# A Two-Helix Minibinder on a Cyclase Surface

An arginine on a long helix is the landmark of this site: a positive charge at the edge of a largely greasy patch. The target is a cyclase from Mycobacteriales, and the sequence shown may be one domain of it. The binder is a 64-residue minibinder built from two helices.

Target sequence: MTAEGSRASVEVVRSSVVRAPREEVWAHVVTAEGISDEFRPLLRMRIPARLAGASIADVPLGRPLGRAWILLGGVVPLEYDDLVLVDLEAPRFFQERSELGSCRVWEHRRELESLADGSTRITDTLRAVPRALIPGSVVRVLVGALFTHRHRRLVRKFG

Starting binder sequence: QKEEKEEEEEIEEEVEEVIKELVEVLKKGDTSKKELKILVALLDFALEMLKEEKEEEKEEEKKQ

This is the structural model for those sequences.
């Protein structure tokens, strides 16, 4: 019997150092605007209106939060994320475990570490199980490229 | 800087390989409408990502 879990999970890690205190970075990255800024100009994220203005630090853990759509050029829906936040400790980390259109399992953990010089290390750890016909190599490469882009945006924002 | 540039070149090469892989899957033509939509969306994303990488390289060269 072949289970989708026996298809290789895809793992990606991206880490960068930014010139801002952890609390400042946290305040940005937990907002819809901050997360959307990481995707620009490639993609836009559209979250449910009832979550507009909310921080992910204030939402209940373990519950479906609604579907976030990821749009190419702000118009064409490419992907969705059925958000479930499973762990969070402000201002240190958050973790989602969600379903995407392309993946049965999407786990994303972002960790912020204060460094001795006052800067912050941002580490994103991704684990994905692609849906049946989608090659794992495709997911690994595209997730890797996406998070490289997001980290470039963060470095440009904070220095 | 050197490590960042080498990583960019590897990403571009890997995205080009993914585009080829997605095209091969699409050419087989043995997919449902639902699967086809997902694969086309991934192809569109890969193509746009490659374009964005090239545009970012041009913008950085102009600033220098």

The landmark is the target's Arg152, with Arg156 one turn further along. Nearby, the same helix offers Val138, Val141, Leu142, Ala145 and Leu146. Strand and loop residues Leu42, Leu43, Leu72, Leu78 and Ile134 complete the greasy floor.

In the starting binder, helix 1 lays Ile11, Val18 and Leu22 along the target's helix. Helix 2 brings Ile38, Leu42 and Phe45 to the floor, while Glu8, Glu53 and Glu56 pair with Arg152. Every structure and every outcome here is computed, not measured, so the binding effects are forecasts that may prove mistaken.

Each variant is compared with the baseline, the best design so far. Try to guess each result before reading it.

## Glutamate 52 to valine

Glu52 sits on helix 2 and makes only slight contact with the target's Pro41 and Leu42. The swap trades its charge for a small greasy side chain.

This variant is predicted to bind far better, and becomes the baseline. Val52 now rests firmly against the target's Leu42, probably because an uncharged side chain suits a greasy neighbor.

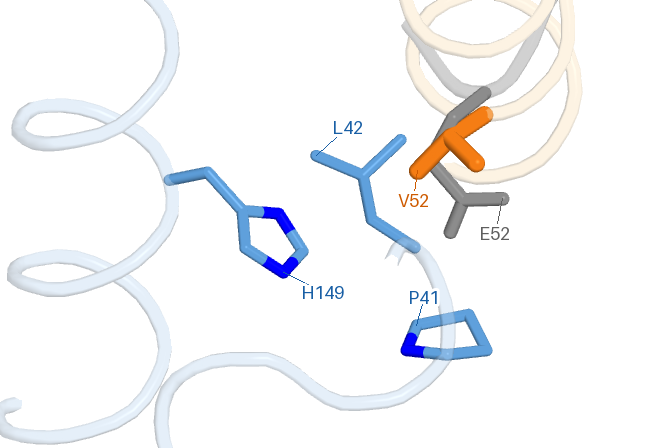
Glutamate 52 to valine, with the old side chain in gray, the new one in orange, and the target's Pro41, Leu42 and His149 in blue. Throughout, dashed lines are the polar contacts of just the one model drawn; only those that persist from model to model count as bonds in the text.

## Glutamate 7 to isoleucine, alanine 41 to threonine, leucine 42 to valine, phenylalanine 45 to methionine

Glu7, on helix 1, grazes the target's Thr148 and Arg152. The other three are on helix 2: Ala41 touches Leu78, Leu42 sits against Ile134 and Leu142, and Phe45 spans Leu42, Leu43, Leu78, Leu142 and Leu146.

The four swaps together are predicted to bind far worse, so the baseline stands. The model finds no docking it can trust, which leaves no new contacts to read. Losing the broad ring at 45 may contribute, but the group can't be untangled.

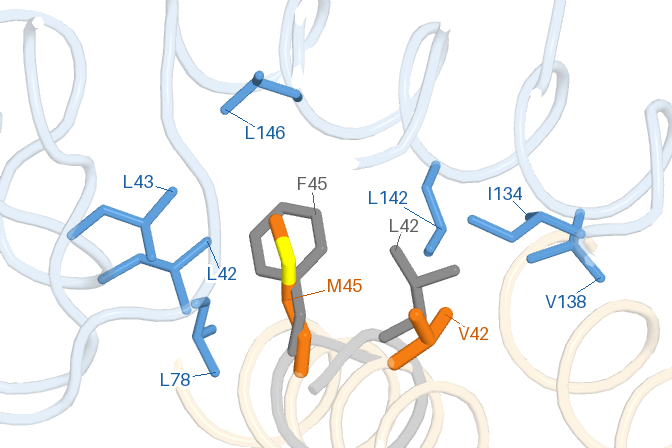
Phenylalanine 45 to methionine and leucine 42 to valine, near the target's Leu43, Leu78, Ile134 and Leu142.

## Glutamate 60 to methionine

Glu60 lies near the far end of helix 2, where it lightly touches the target's Arg156. Methionine is similar in length but carries no charge.

Predicted binding is about the same, and the baseline is kept. Met60 holds no lasting contact with the target, and Val52 loses its grip on the target's Leu42. The original contact was slight, so there was probably little to lose here.

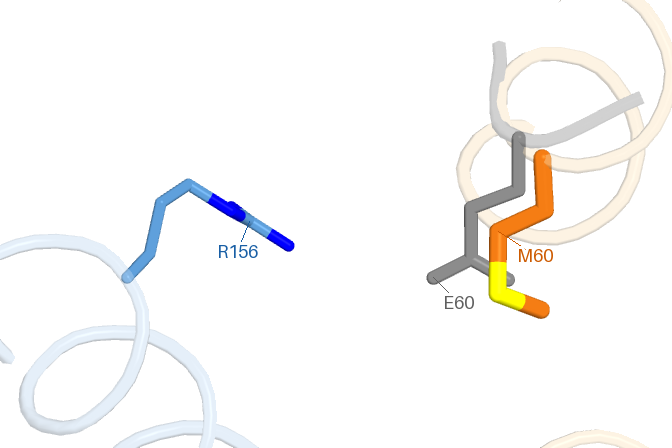
Glutamate 60 to methionine, near the target's Arg156.

## Glutamate 7 to tyrosine, isoleucine 11 to alanine, glutamate 14 to arginine, alanine 41 to threonine

Three swaps fall on helix 1. Glu7 brushes the target's Thr148 and Arg152, Ile11 packs against Thr148, and Glu14 lies on Val141. On helix 2, Ala41 contacts Leu78.

This combination is predicted to bind far worse and is dropped. No reliable placement on the target emerges. Alanine at 11 offers less greasy surface than isoleucine, a plausible cost, though any of the four could be responsible.

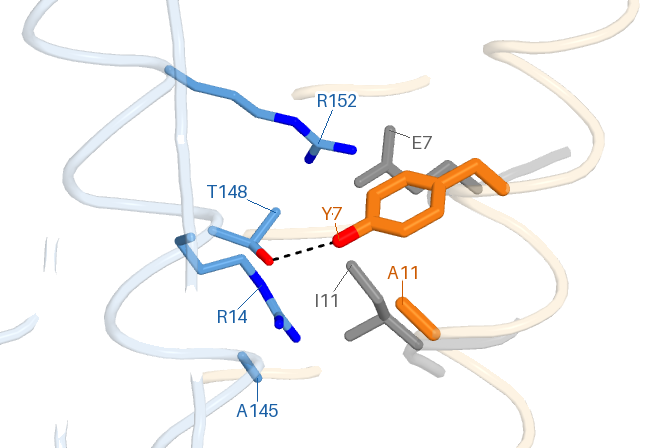
Glutamate 7 to tyrosine and isoleucine 11 to alanine, near the target's Ala145, Thr148 and Arg152.

## Glutamate 8 to tryptophan

Glu8, on helix 1, has only a light touch on the target's Arg152 in the current baseline. Tryptophan replaces its negative charge with a large aromatic surface.

The variant is predicted to bind about as well as the baseline, which stays in place. Trp8 does pack against Arg152, and the binder's Glu60 gains a salt bridge with Arg156. Aromatic rings often sit well against arginine, yet these added contacts bring no predicted gain, and the structure doesn't show why.

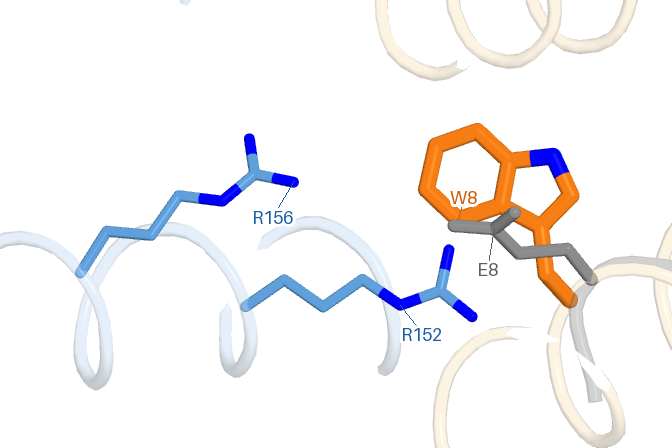
Glutamate 8 to tryptophan, near the target's Arg152 and Arg156.

## Aspartate 44 to glutamate

Asp44, on helix 2, skims the target's Leu72 and Leu78. Glutamate keeps the charge and adds length.

No real change in binding is predicted, and aspartate remains. Glu44 touches Leu72 and Val76 just as lightly. Same charge, similarly weak contact: a neutral result seems reasonable.

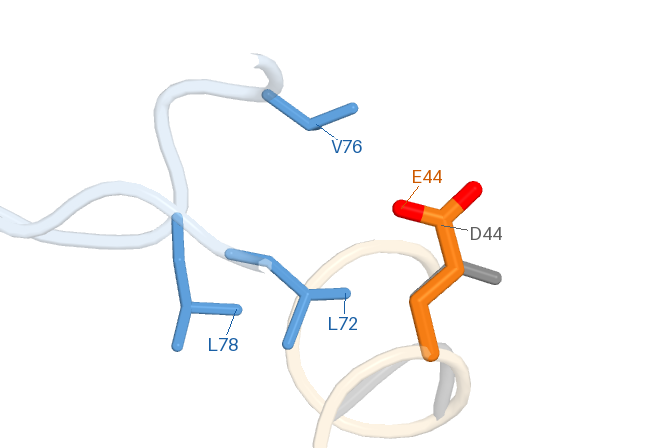
Aspartate 44 to glutamate, near the target's Leu72, Val76 and Leu78.

## Isoleucine 11 to asparagine, glutamate 21 to asparagine, alanine 41 to valine, phenylalanine 45 to threonine

On helix 1, Ile11 packs on the target's Thr148, while Glu21 touches Pro135 and Val138 and hydrogen-bonds to Ser137. On helix 2, Ala41 meets Leu78 and Phe45 covers the leucine-rich floor.

Far worse binding is predicted, and none of the swaps is kept. The computed complex is too uncertain to interpret. Two greasy residues, at 11 and 45, have become polar, which likely suits this surface poorly, but no single swap can be blamed.

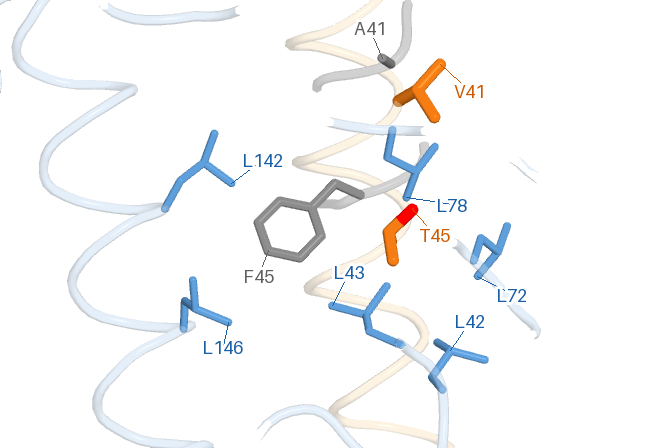
Phenylalanine 45 to threonine and alanine 41 to valine, near the target's Leu42, Leu43, Leu78 and Leu142.

## Alanine 46 to aspartate

Ala46 is a small residue on helix 2 that just reaches the target's Leu142. This swap, made alone, introduces a negative charge.

The variant is predicted to bind far worse, so alanine stays. The binding arrangement is no longer predicted with any certainty. Because nothing else changed, the loss belongs to this position. A charge beside a greasy leucine is a likely cause.

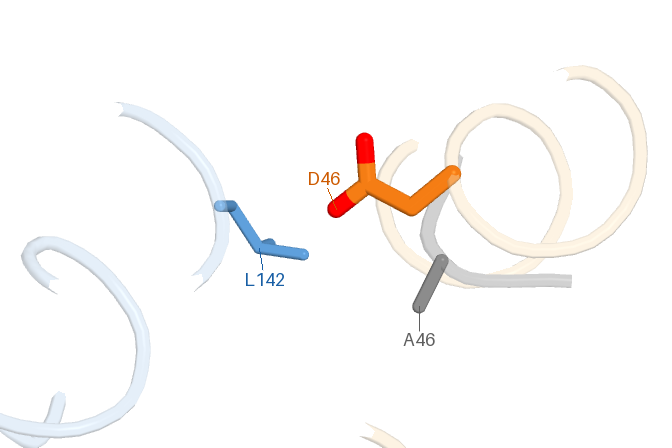
Alanine 46 to aspartate, laid onto the earlier design's pose, near the target's Leu142.

## Glutamate 35 to methionine, phenylalanine 45 to leucine

Both residues are on helix 2. Glu35 packs on the target's Leu133, and Phe45 lies across Leu42, Leu43, Leu78, Leu142 and Leu146.

The pair is predicted to bind far worse, leaving the baseline unchanged. Again there is no dependable pose. Leucine is greasy but lacks the flat breadth of phenylalanine, which may matter, although the swap at 35 clouds the comparison.

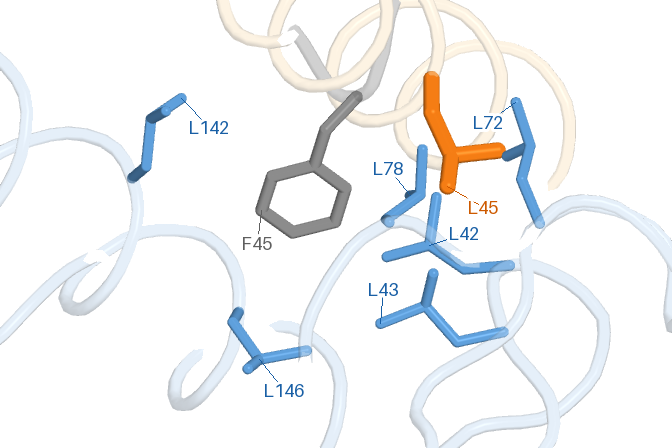
Phenylalanine 45 to leucine, laid onto the earlier design's pose, near the target's Leu42, Leu78, Leu142 and Leu146.

## Glutamate 7 to lysine, isoleucine 38 to methionine, aspartate 44 to proline, glutamate 56 to aspartate

Glu7 on helix 1 lightly meets the target's Thr148 and Arg152. On helix 2, Ile38 packs on Ser102 and Ile134, Asp44 skims Leu72 and Leu78, and Glu56 forms a salt bridge with Arg152.

This set is predicted to bind far worse and goes no further. The model can't settle how the partners meet. Proline tends to disrupt a helix when placed inside one, so position 44 is a natural suspect, but the other three swaps remain possible causes.

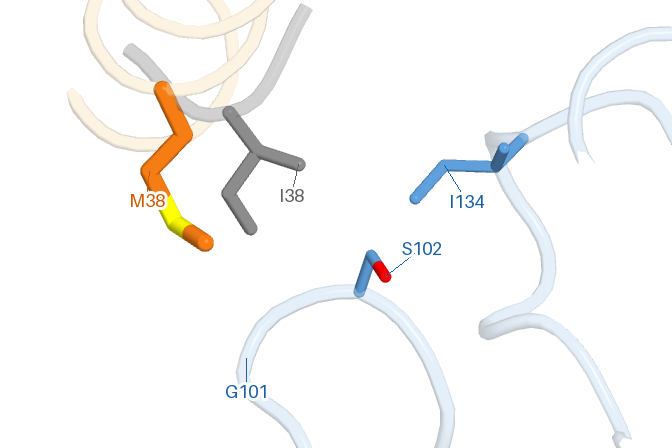
Isoleucine 38 to methionine, laid onto the earlier design's pose, near the target's Gly101, Ser102 and Ile134.

## Glutamate 35 to proline, phenylalanine 45 to leucine

Leucine is placed at 45 once more, this time with proline at 35. The old residues are the same: Glu35 against the target's Leu133, and Phe45 over the leucine floor.

Binding is predicted to be far worse, and both original residues stay. The docked position is again unresolved. Loss of the aromatic ring could contribute, but proline at 35 is a second possible cause.

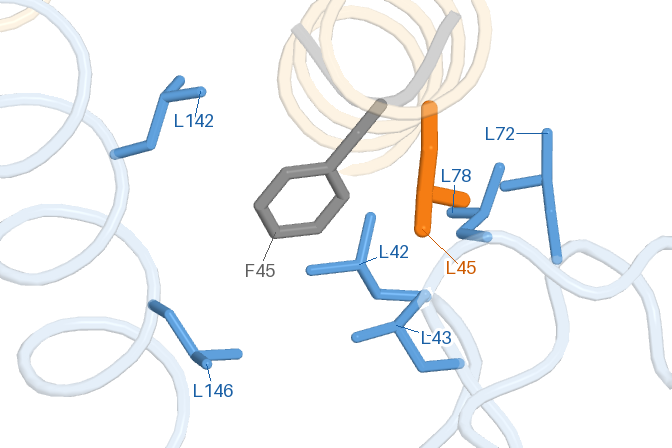
Phenylalanine 45 to leucine, laid onto the earlier design's pose, near the target's Leu43, Leu72, Leu78 and Leu146.

## Glutamate 14 to aspartate, valine 15 to histidine, alanine 41 to isoleucine, phenylalanine 45 to leucine

On helix 1, Glu14 packs on the target's Val141, and Val15 grazes Val141 and Ala145. On helix 2, Ala41 contacts Leu78 and Phe45 covers the floor.

The four swaps are predicted to bind far worse, and the baseline holds. With no convincing complex, the new contacts stay unknown. Histidine is more polar than the valine it replaces, a possible mismatch with Val141 and Ala145, but the cause can't be isolated.

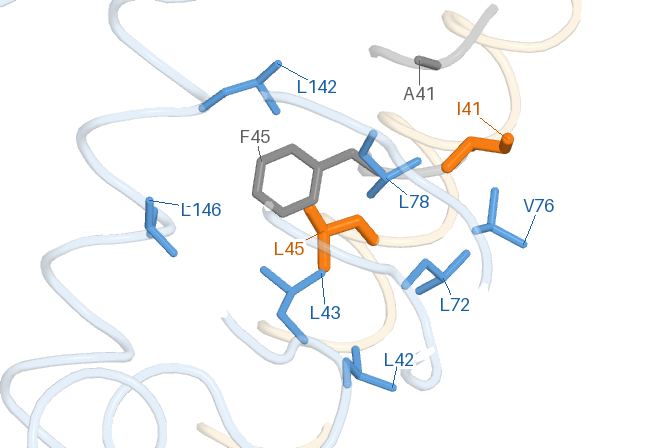
Phenylalanine 45 to leucine and alanine 41 to isoleucine, near the target's Leu43, Val76, Leu78 and Leu142.

## Glutamate 8 to aspartate, leucine 22 to glycine, glutamate 35 to histidine, glutamate 60 to glutamine

On helix 1, Glu8 lightly touches the target's Arg152 and Leu22 packs on Val138. On helix 2, Glu35 rests on Leu133 and Glu60 brushes Arg156.

Much poorer binding is predicted, so nothing is carried forward. The model gives no firm answer on where the binder sits. Glycine at 22 removes a greasy side chain altogether, which probably hurts, though its share of the loss is unknown.

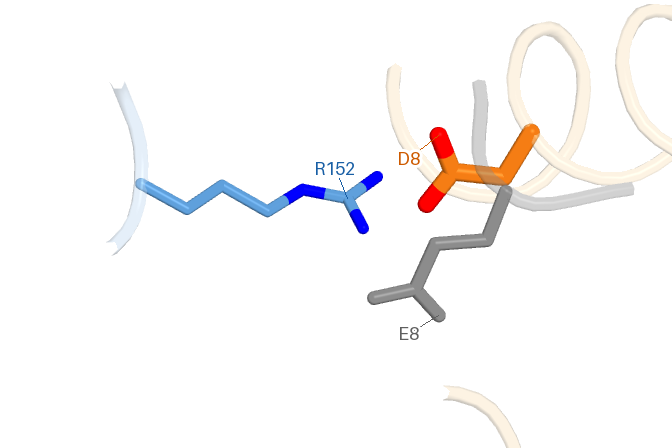
Glutamate 8 to aspartate, laid onto the earlier design's pose, near the target's Arg152.

## Valine 15 to leucine, alanine 41 to asparagine

Val15, on helix 1, barely reaches the target's Val141 and Ala145. Ala41, on helix 2, packs on Leu78.

The pair is predicted to bind better, and both swaps join the baseline. Leu15 now packs on Val141 and Ala145, while Asn41 keeps its contact with Leu78. Elsewhere, Phe45 gains Ile70 and loses Leu142, and Glu56 trades its salt bridge with Arg152 for packing. Leucine's extra greasy reach probably helps, but the two swaps weren't separated.

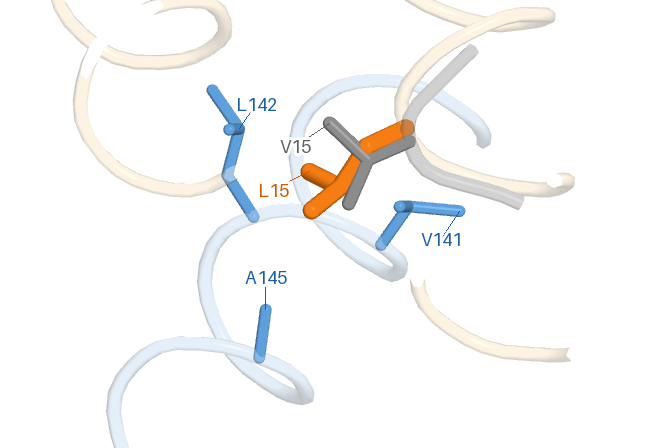
Valine 15 to leucine, near the target's Val141, Leu142 and Ala145.

## Glutamate 8 to alanine, glutamate 14 to glutamine, valine 52 to glutamate, glutamate 56 to tyrosine

On helix 1, Glu8 has a salt bridge with the target's Arg152, and Glu14 packs on Val141. On helix 2, Val52 packs on Leu42 and His149, while Glu56 packs on Arg152 and pairs with Arg156. The swap at 52 restores the starting residue.

Together they are predicted to bind better, and all four enter the baseline. Tyr56 packs on Arg152, Glu52 on Pro41 and His149, and Gln14 still on Val141. Ala8 does little, but the binder's Glu7 takes up a salt bridge with Arg152. That replacement may offset the charge lost at 8.

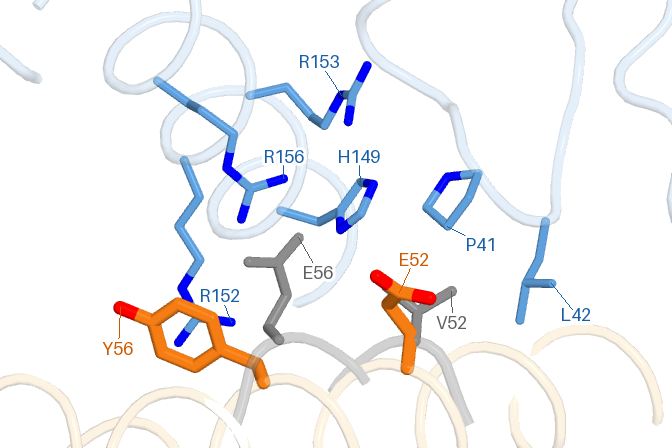
Valine 52 to glutamate and glutamate 56 to tyrosine, near the target's Pro41, His149, Arg152 and Arg156.

## Tyrosine 56 to glutamate

This swap reverses one member of the last group on its own. Tyr56, on helix 2, packs against the target's Arg152.

The reversal is predicted to bind worse, so tyrosine stays. Glu56 still packs on Arg152 and even forms salt bridges with both Arg152 and Arg156. In this context, tyrosine's aromatic face against arginine seems to be worth more than the added charge pairing.

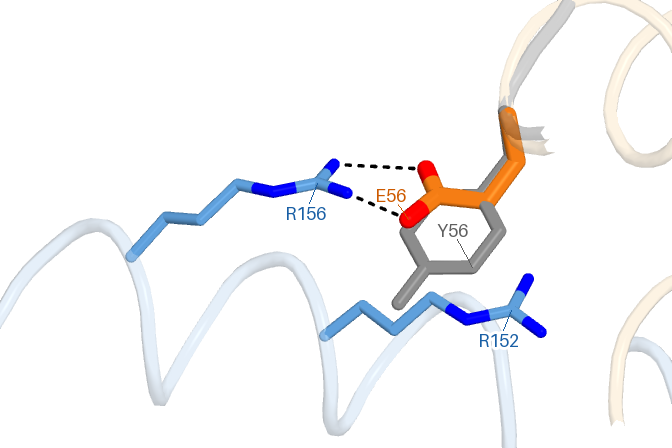
Tyrosine 56 to glutamate, near the target's Arg152 and Arg156.

## Glutamate 35 to glutamine, glutamate 53 to asparagine

Both positions are on helix 2. Glu35 packs on the target's Leu133, and Glu53 forms a salt bridge with Arg152.

Predicted binding is essentially unchanged, and neither swap is adopted. Gln35 keeps the Leu133 contact, Asn53 hydrogen-bonds to Arg152, and Met49 gains Leu42. The polar replacements preserve contact with the same target residues, which may explain the even result.

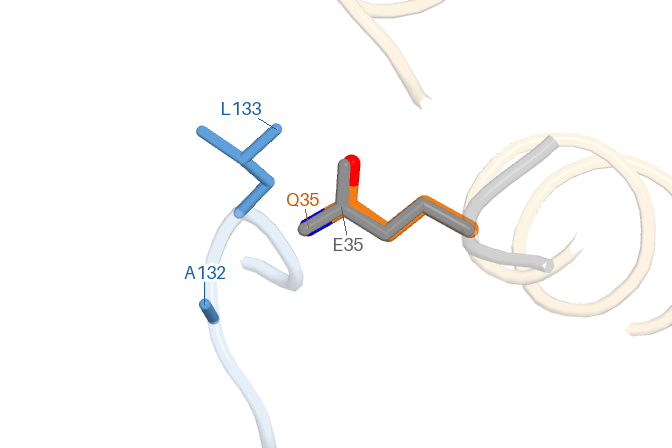
Glutamate 35 to glutamine, near the target's Ala132 and Leu133.

## Glutamate 35 to glutamine, leucine 36 to arginine, glutamate 48 to alanine, methionine 49 to leucine

All four are on helix 2. Glu35 packs on the target's Leu133, Leu36 has no lasting contact, Glu48 lies on Leu72, and Met49 meets Ala145 and His149.

The group is predicted to bind better and becomes the baseline. Leu49 now packs on Leu142 and Leu146, Gln35 keeps Leu133, and Arg36 stays clear of the target. Ala48 makes only light contact, while Leu39 gains Ile134 and Phe45 gains Ile70 and Glu79. Removing a charge at 48 beside greasy residues may help, but the credit is shared.

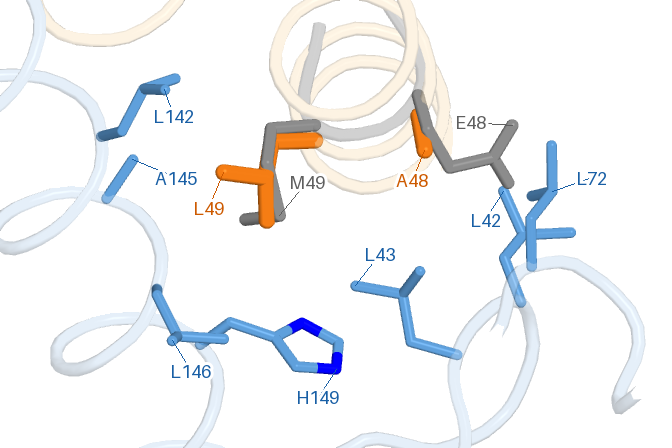
Methionine 49 to leucine and glutamate 48 to alanine, near the target's Leu42, Leu72, Leu142 and Leu146.

## Alanine 8 to glutamate, glutamate 21 to aspartate, leucine 22 to valine, alanine 46 to lysine

On helix 1, Ala8 brushes the target's Arg152, Glu21 packs on Pro135 and Val138 and hydrogen-bonds to Ser137, and Leu22 packs on Val138. On helix 2, Ala46 grazes Leu142.

This set is predicted to bind worse, and the baseline survives. Asp21 keeps only the hydrogen bond, and Val22 barely touches Val138. Glu7 loses its salt bridge with Arg152, and Leu42 its contact with Ile134, despite new contacts near the loop. The shorter side chains at 21 and 22 plausibly explain some of the lost packing.

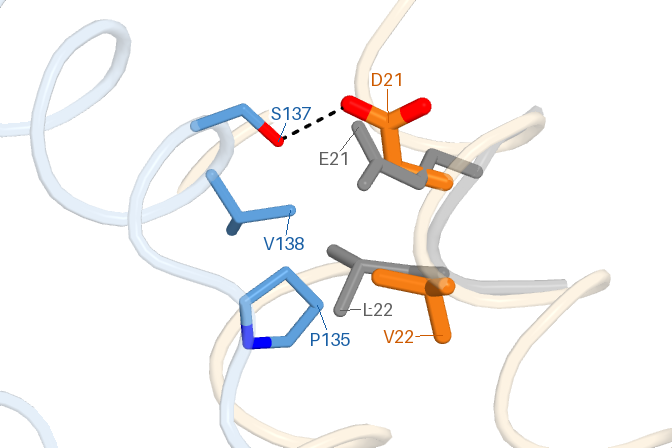
Glutamate 21 to aspartate and leucine 22 to valine, near the target's Pro135, Ser137 and Val138.

## The final design

The best design is the variant with glutamine 35, arginine 36, alanine 48 and leucine 49, built on the earlier gains. It is predicted to bind far better than the start.

Final binder sequence: QKEEKEEAEEIEEQLEEVIKELVEVLKKGDTSKKQRKILVNLLDFALALLKEEKEYEKEEEKKQ

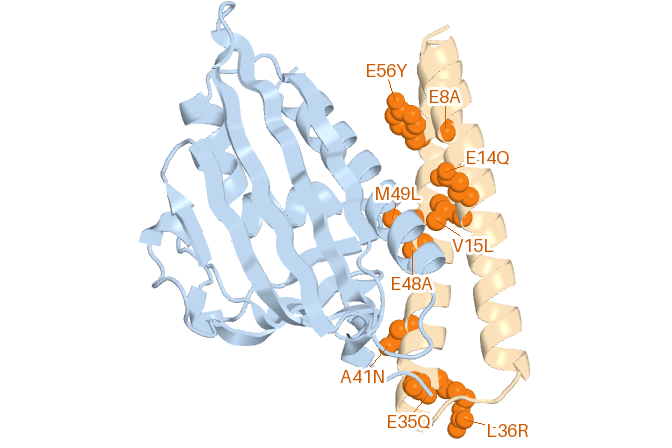
The whole final complex, with the target in pale blue, the binder in pale orange, and side chains that differ from the start as orange spheres.

## What this target wants from a binder

The predictions favor a greasy core with charge and aromatic contact at its arginine edge. On helix 1, Ile11, Leu15, Val18 and Leu22 serve the target's Val138, Val141, Ala145 and Thr148. On helix 2, Ile38, Leu39, Leu42, Phe45 and Leu49 cover Ile134, Leu142, Leu146 and the nearby strands. Keep these side chains greasy and well sized. Phe45 deserves particular caution: methionine, threonine and leucine there all appear in far worse variants, though never alone.

Near Arg152 and Arg156, Glu7, Glu53 and Glu59 supply negative charge in the final model. Tyrosine is favored over glutamate at 56, the clearest lesson at this edge, since that swap was tested alone. More charge is not automatically better.

Keep position 46 small and neutral. Aspartate there is strongly disfavored on its own, while lysine appears only in a worse group. Glu21 is also worth keeping, as both of its replacements came in losing groups.

Other positions depend on context. Valine at 52 helps greatly at first, yet glutamate returns there within a better group. At 41, asparagine joins a gain, while threonine, valine and isoleucine appear only in far worse sets. Glutamine at 35 is accepted. Proline at 35 or 44 is best avoided, though neither was tested alone.